How can a small helical protein grip a surface where greasy side chains lie right beside charged ones? Covering hydrocarbon is generally favorable, but a charge stripped of its water needs a new partner. This site on a bacterial putative pre-16S rRNA nuclease poses that problem across its helices and loops.

The target sequence is: MQEELEPRVLGLDVGEKRIGVAISDPLGITAQPLGVIDAETGIEKLKELIPKHEIGLIVVGHPLTLKGERGERARSVEEFARNLKTATGVPFTLVDERLSTKAAERIMREMGRKPSREKGRVDELAAVIILQSYLDGKATFKPKDSDEDV

The starting design, a 63-residue minibinder, is: SLKRLIRRIKKEIRKISKSFKEALENLKKKGYLTESEVYYYYQAFLKEFYQMALKEIEEFLAQ

In silico complex, binder last:
Amino acid sequence: MQEELEPRVLGLDVGEKRIGVAISDPLGITAQPLGVIDAETGIEKLKELIPKHEIGLIVVGHPLTLKGERGERARSVEEFARNLKTATGVPFTLVDERLSTKAAERIMREMGRKPSREKGRVDELAAVIILQSYLDGKATFKPKDSDEDV
Amino acid sequence: SLKRLIRRIKKEIRKISKSFKEALENLKKKGYLTESEVYYYYQAFLKEFYQMALKEIEEFLAQ
């Protein structure tokens, strides 16, 4: 497993208070939960996580409106992603996440859990869903720049 | 080569996982599976494939 083929991918569900975090396996097959971090210190925490896990790409959920428009939430997440790239040097890509939080909440309810009492777990599961969608090859609309390849 | 083996593995998982996920989603639409069952069956499938892929790589490196 050589340097160019195996950088891991980080998946983020960026919220106002919390960031759900998921990570790819070294082969890029499955997304796994990695945790939840506070949004206030998110960039500082991610600066530590990224080299620790040898992350080469960050997949960020793009919270478009249900009509597919870039609302205030989407613009805020875009700014966070740009700031993170500036701080870490790691490229990012945005993936459509319009239903990932609702899917995470439904999954938790079907497991007999209460999403309102475990909001961090909702965020973490949403990040897994977002990252898995990217790994499956279904989610990005933006062409990759050659400088941003993993 | 190892790079070629990994590339082949990734190509295979992409094809198979798409078909498997679609089958799970169809069963959910018909009422046979819940959304959590689709999620966990798919994750279990991917984890099994990952373990098999690791075994193939280990066998290649042992030659």

However plausible they look, the structures and binding effects here are all computed, not measured.

The binder's second helix makes most of the initial contacts, running from the target's R106, I107 and E110 to its loop at D25 through T30. The first helix also touches that loop. Every swap is in the binder, and each trial starts from the best design so far and is compared with it.

What is your best estimate: does E35->Y strengthen, weaken or preserve binding? It weakens it greatly, by this estimate. The binder's E35, early in the second helix, lies against the target's R106 and I107, with a salt bridge to R106 and a backbone hydrogen bond to E110. Tyrosine replaces a flexible, charged arm with a bulky ring that may fit poorly, though the variant cannot be placed reliably enough to tell.

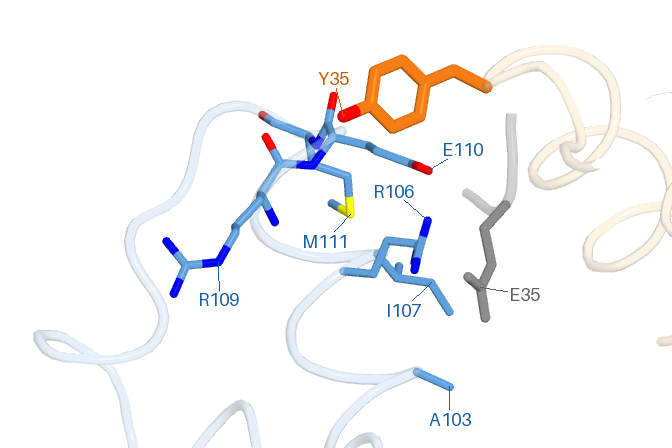
E35->Y, laid onto the earlier pose, with the old side chain gray, the new one orange, and target residues including R106, I107 and E110 blue. The close-ups each come from a single predicted structure, whose polar contacts are dashed; the discussion ignores those that don't recur across predictions.

Would Y42->M hurt how this binder sticks? Yes, it is predicted to hurt. The binder's Y42, farther along the same helix, rests against the target's D136 and hydrogen-bonds to it. No dependable pose emerges with methionine, but its lack of a hydroxyl to offer the carboxylate is a plausible cause.

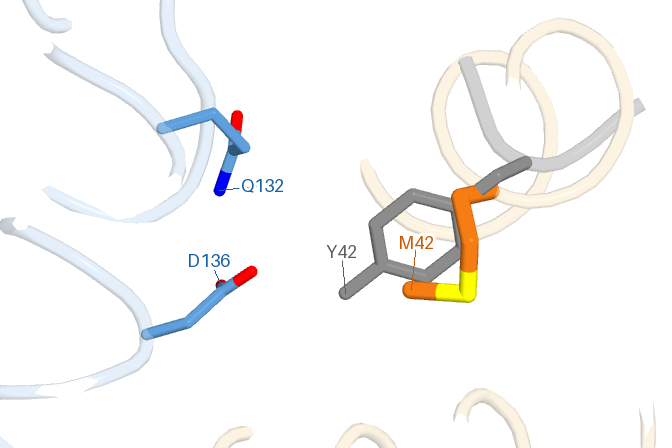
Y42->M beside the target's Q132 and D136.

Suppose you are deciding whether to order T34->N/E35->W: does it bind better or worse? Worse; predicted binding drops. The binder's T34, in the loop between its helices, only grazes the target's E110, whereas replacing E35 gives up the salt bridge to R106. A ring at position 35 is again suspect, but the pose is uncertain and the swaps cannot be separated.

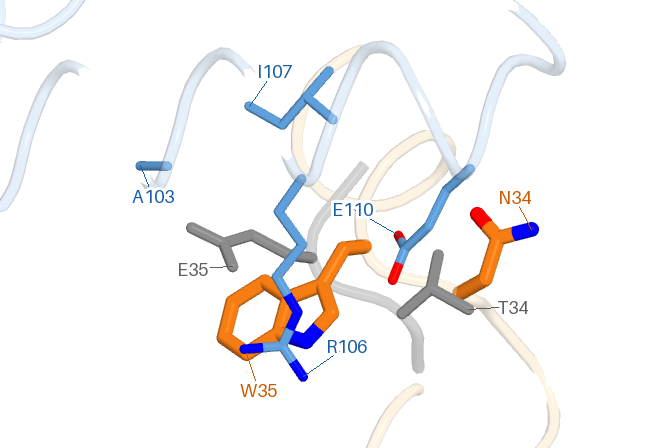
T34->N/E35->W near the target's A103, R106, I107 and E110.

How does S36->A fare? It fares better in the prediction and becomes the best design so far. The binder's S36 touches the target's I107 and E110, hydrogen-bonding to E110 through both side chain and backbone. Alanine keeps the packing and the backbone bond, losing only the hydroxyl's bond. Beside the greasy I107, a small nonpolar group may be worth more than a hydroxyl that must shed water.

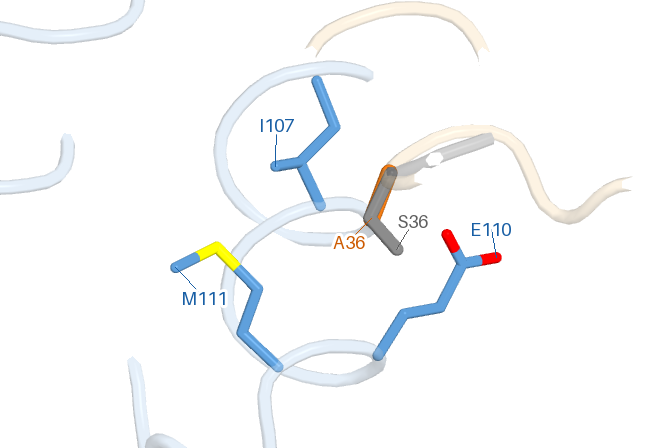
S36->A with the target's I107, E110 and M111.

Could Q43->H weaken the interaction? Unlikely; it is predicted to stay similar. In the middle of the second helix, the binder's Q43 hydrogen-bonds to the target's T30 and Q132, while histidine merely brushes these, A31 and V128. Those bonds may add little net stability, although the binder's K10 also gains contact with the target's L27. Glutamine stays.

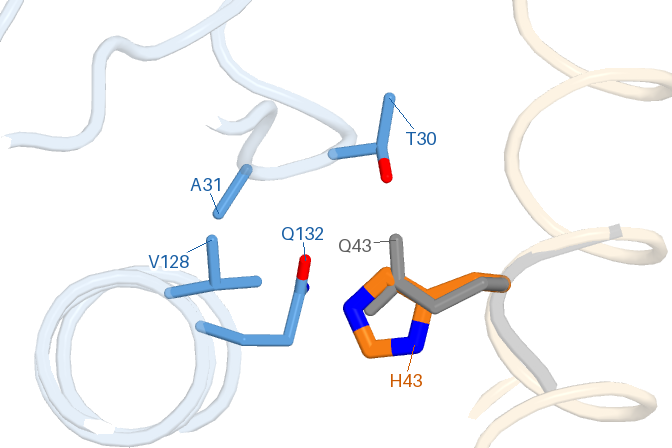
Q43->H among the target's T30, A31, V128 and Q132.

Would you estimate that A36->R/F49->L strengthens, weakens or preserves binding? It weakens it severely, by this estimate, and leaves no trustworthy pose. The binder's A36 sits against the target's I107 and E110, while its F49 has no lasting contact in this design. Crowding by the long arginine is a reasonable guess, but the leucine may share the blame.

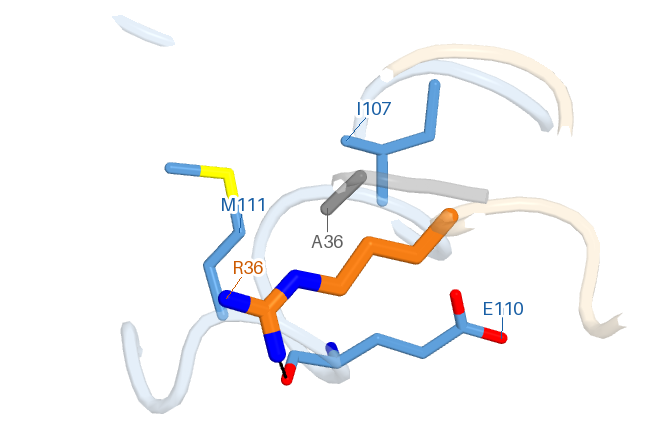
A36->R beside the target's I107, E110 and M111.

Would K3->R/Y39->F hurt the binder's hold? No, it is actually predicted to help, and both swaps are carried forward. The binder's Y39 lies on a hydrophobic patch formed by the target's I107, L125 and V128. Phenylalanine keeps those contacts, adds I129 and removes a hydroxyl from oily surroundings. In the first helix, R3 makes a salt bridge with the target's E4, which lysine simply touched. Either change could account for the gain.

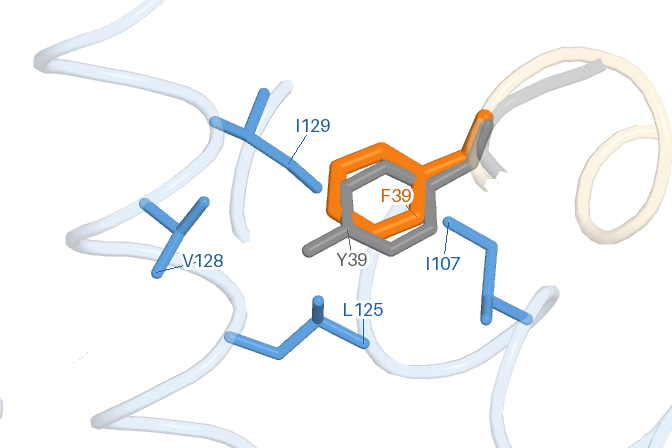
Y39->F with the target's I107, L125, V128 and I129.

If you ordered E35->Q/E59->K, should you expect better or worse binding? Better; computed binding improves, and this is now the best design so far. The binder's Q35 retains contact with the target's A103, R106 and I107 and the backbone bond to E110, while the salt bridge to R106 becomes a hydrogen bond. Position 59 has no steady partner before or after, and the binder's I6 now meets the target's L27. Both swaps make the binder less negative, which may suit a site bearing several acidic residues.

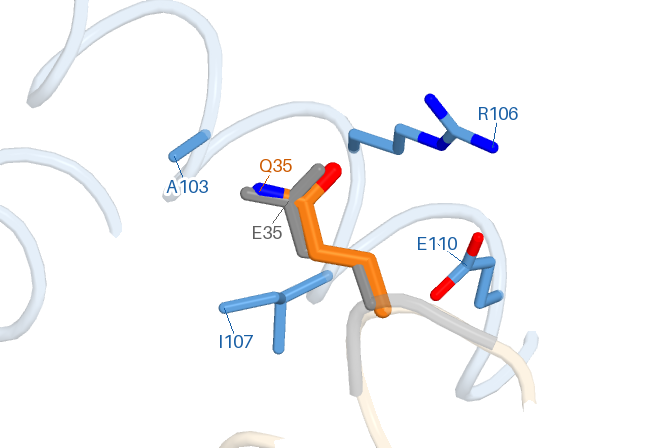
E35->Q with the target's A103, R106, I107 and E110.

Briefly, how does Q35->W/A36->R compare? It fares far worse, as modelled. The binder's W35 touches the target's R106 and E110 but loses A103, I107 and the hydrogen bond to R106. Its R36 trades packing against the target's E110 for M111. Elsewhere, the binder's T34 and L46 lose contact with E110 and I29 respectively, though its K21 gains a salt bridge to D136. Two large neighbors seem to disturb how the helix sits.

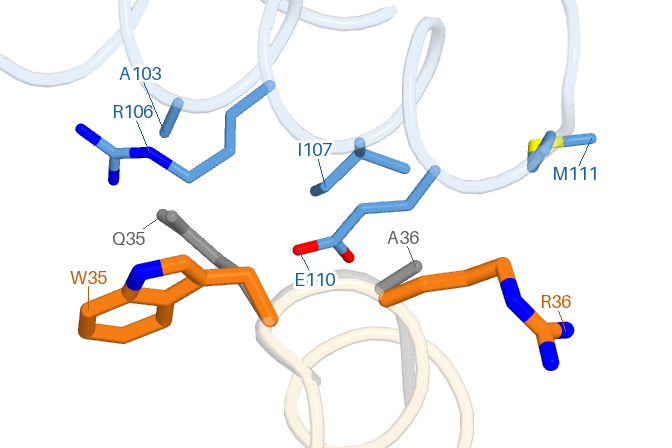
Q35->W/A36->R near the target's R106, I107, E110 and M111.

Could L2->F/F39->W weaken the interaction? Yes, the prediction is that it does. The binder's W39 touches the same hydrophobic residues as F39, and its position 2 moves from the target's M1 and E4 to L5. Meanwhile, the binder's I6 and T34 come away from L27 and E110 respectively. The larger indole may prop the surfaces apart, but the swap at position 2 could also be responsible.

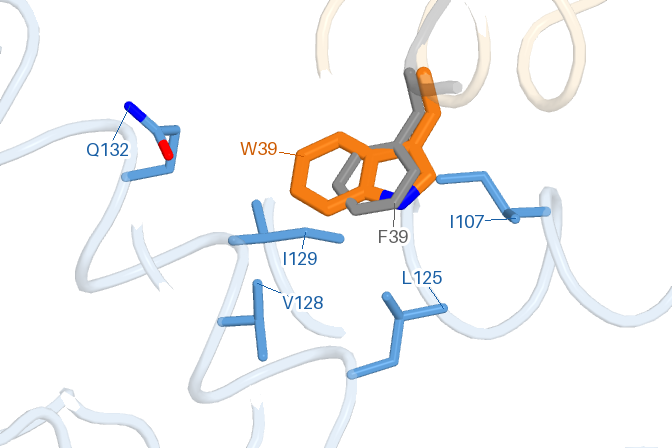
F39->W among the target's I107, L125, V128 and I129.

What is your estimate for R3->K/Y50->P: stronger, weaker or unchanged? Much weaker, by this estimate. The binder's Y50 spreads across the target's D25, P26, L27 and I29, and proline reaches only I29. The binder shifts, finding some new polar contacts but losing the bond from its K10 to the backbone of the target's L27. Its K3 rests on the target's E4, which arginine only skims in the best design so far. Proline, lacking a backbone NH, may also distort the second helix.

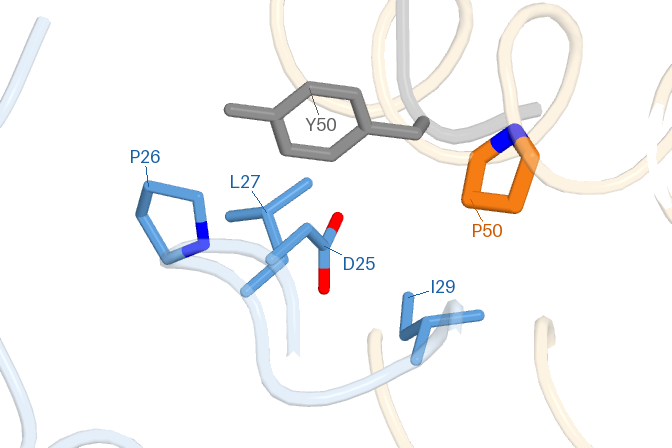
Y50->P beside the target's D25, P26, L27 and I29.

Would R3->K/Y42->F hurt how the binder sticks? Yes, it is expected to hurt. The binder's F42 still touches the target's D136 but cannot hydrogen-bond to it, and its K3 makes a backbone hydrogen bond to E4. Its I6 and A36 lose their packing against L27 and E110 respectively. Together with the methionine result, this suggests that the tyrosine hydroxyl matters, although this trial does not isolate it.

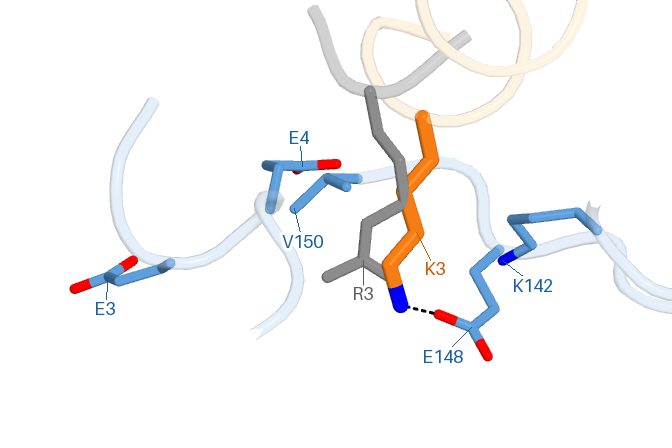
R3->K with target residues including E3 and E4.

Before ordering R14->K/A36->L, would you bet on better or worse binding? Worse; modelled binding drops. The binder's R14, in the first helix, hydrogen-bonds to the backbone of the target's G28 and leans on A139, whereas lysine makes only faint contact with D136 and G137. The binder's L36 adds the target's M111, but its T34, Q35 and L46 each give up some packing. The lost bond, the extra bulk or both may be responsible.

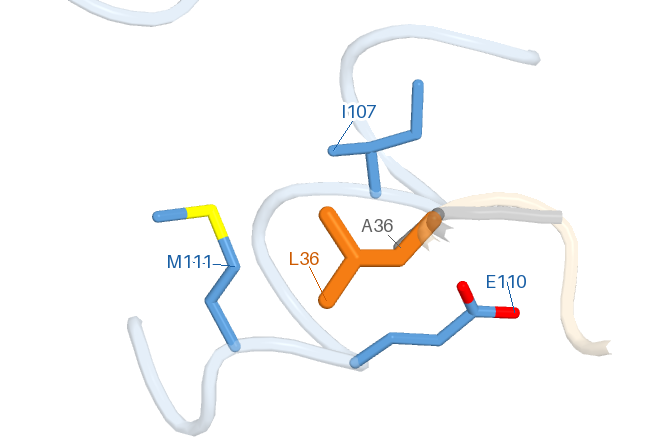
A36->L with the target's I107, E110 and M111.

How, in short, does R4->M/K10->R fare? About equally in the prediction, so neither swap is kept. The binder's position 4 has no steady target contact with either residue. Its R10 preserves lysine's salt bridge to the target's E6 and hydrogen bond to the L27 backbone, though not the packing against L27. Either positive side chain appears able to do the polar work.

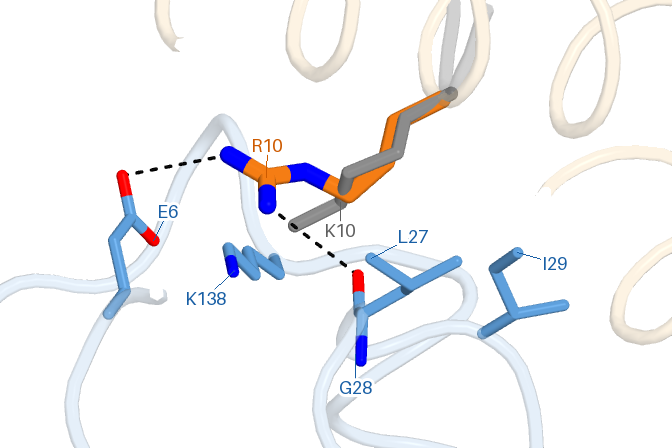
K10->R near the target's E6, L27, G28 and I29.

Could T34->Q/Q35->L loosen the interaction? Yes, it is predicted to weaken it sharply. The binder's T34 lies against the target's E110, and its Q35 hydrogen-bonds to R106, which a leucine side chain cannot do. That loss may matter, but with no reliable placement for the variant, the contacts cannot settle the cause.

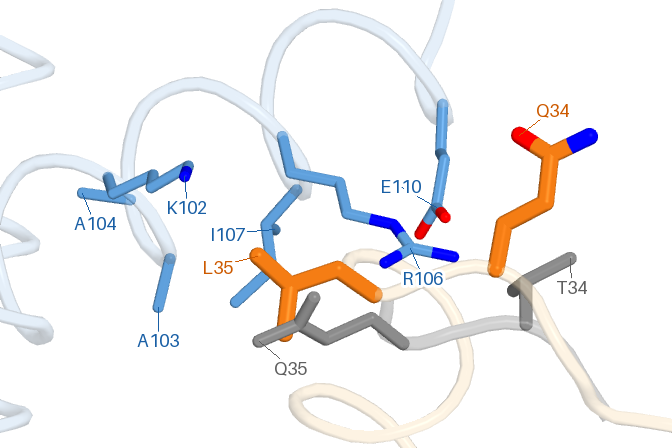
T34->Q/Q35->L, laid onto the earlier pose, near the target's A103, R106, I107 and E110.

By your best estimate, does Y50->G strengthen, weaken or preserve binding? It weakens it, by this estimate. Glycine scarcely reaches the target's D25, L27 and I29 and loses P26. The binder's L54 picks up contact with L27 as its I6 lets go. This single swap shows that the prediction depends on position 50, probably through the ring's broad packing, though glycine may also destabilize the helix.

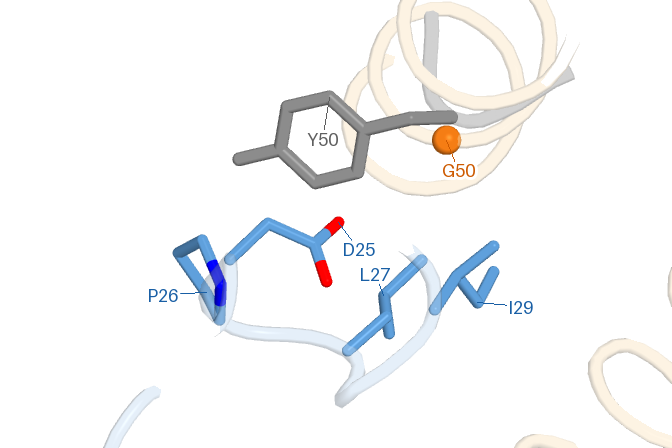
Y50->G beside the target's D25, P26, L27 and I29.

The best design overall carries K3->R/E35->Q/S36->A/Y39->F/E59->K. It is predicted to bind far better than the start, and its interface is modelled with confidence.

Its sequence is: SLRRLIRRIKKEIRKISKSFKEALENLKKKGYLTQAEVFYYYQAFLKEFYQMALKEIEKFLAQ

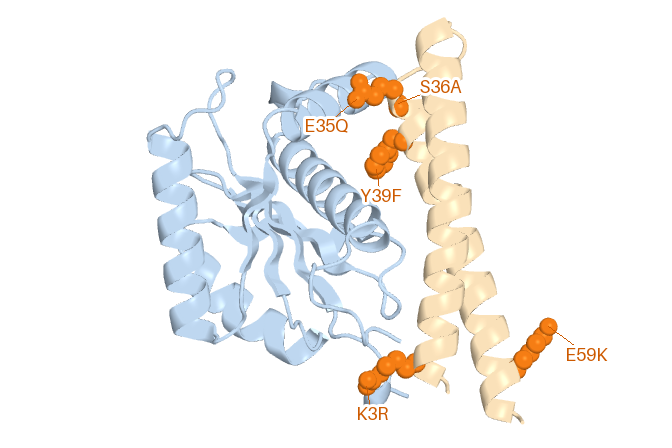
The final complex, with the target pale blue, the binder pale orange and the side chains that differ from the start as orange spheres.

So what does this target want from a binder? Along the second helix, the predictions favor a flexible polar residue at 35 that can bond to the target's R106, a small alanine at 36 beside I107 and E110, and phenylalanine at 39 on the hydrophobic patch. They favor tyrosine at 42, offering its hydroxyl to the target's D136, and at 50, covering the loop around L27. Position 43 accepts glutamine or histidine. On the first helix, they support lysine or arginine at 10 for the target's E6, and arginine at 14 for the G28 backbone and perhaps at 3 near E4. The evidence for these first-helix positions, like that for Q35 and F39, comes from paired swaps.

The predictions disfavor designs with rings or leucine at 35, large residues at 36, tryptophan at 39, no hydroxyl at 42, or proline or glycine at 50. Here they reward a close chemical match more than added bulk.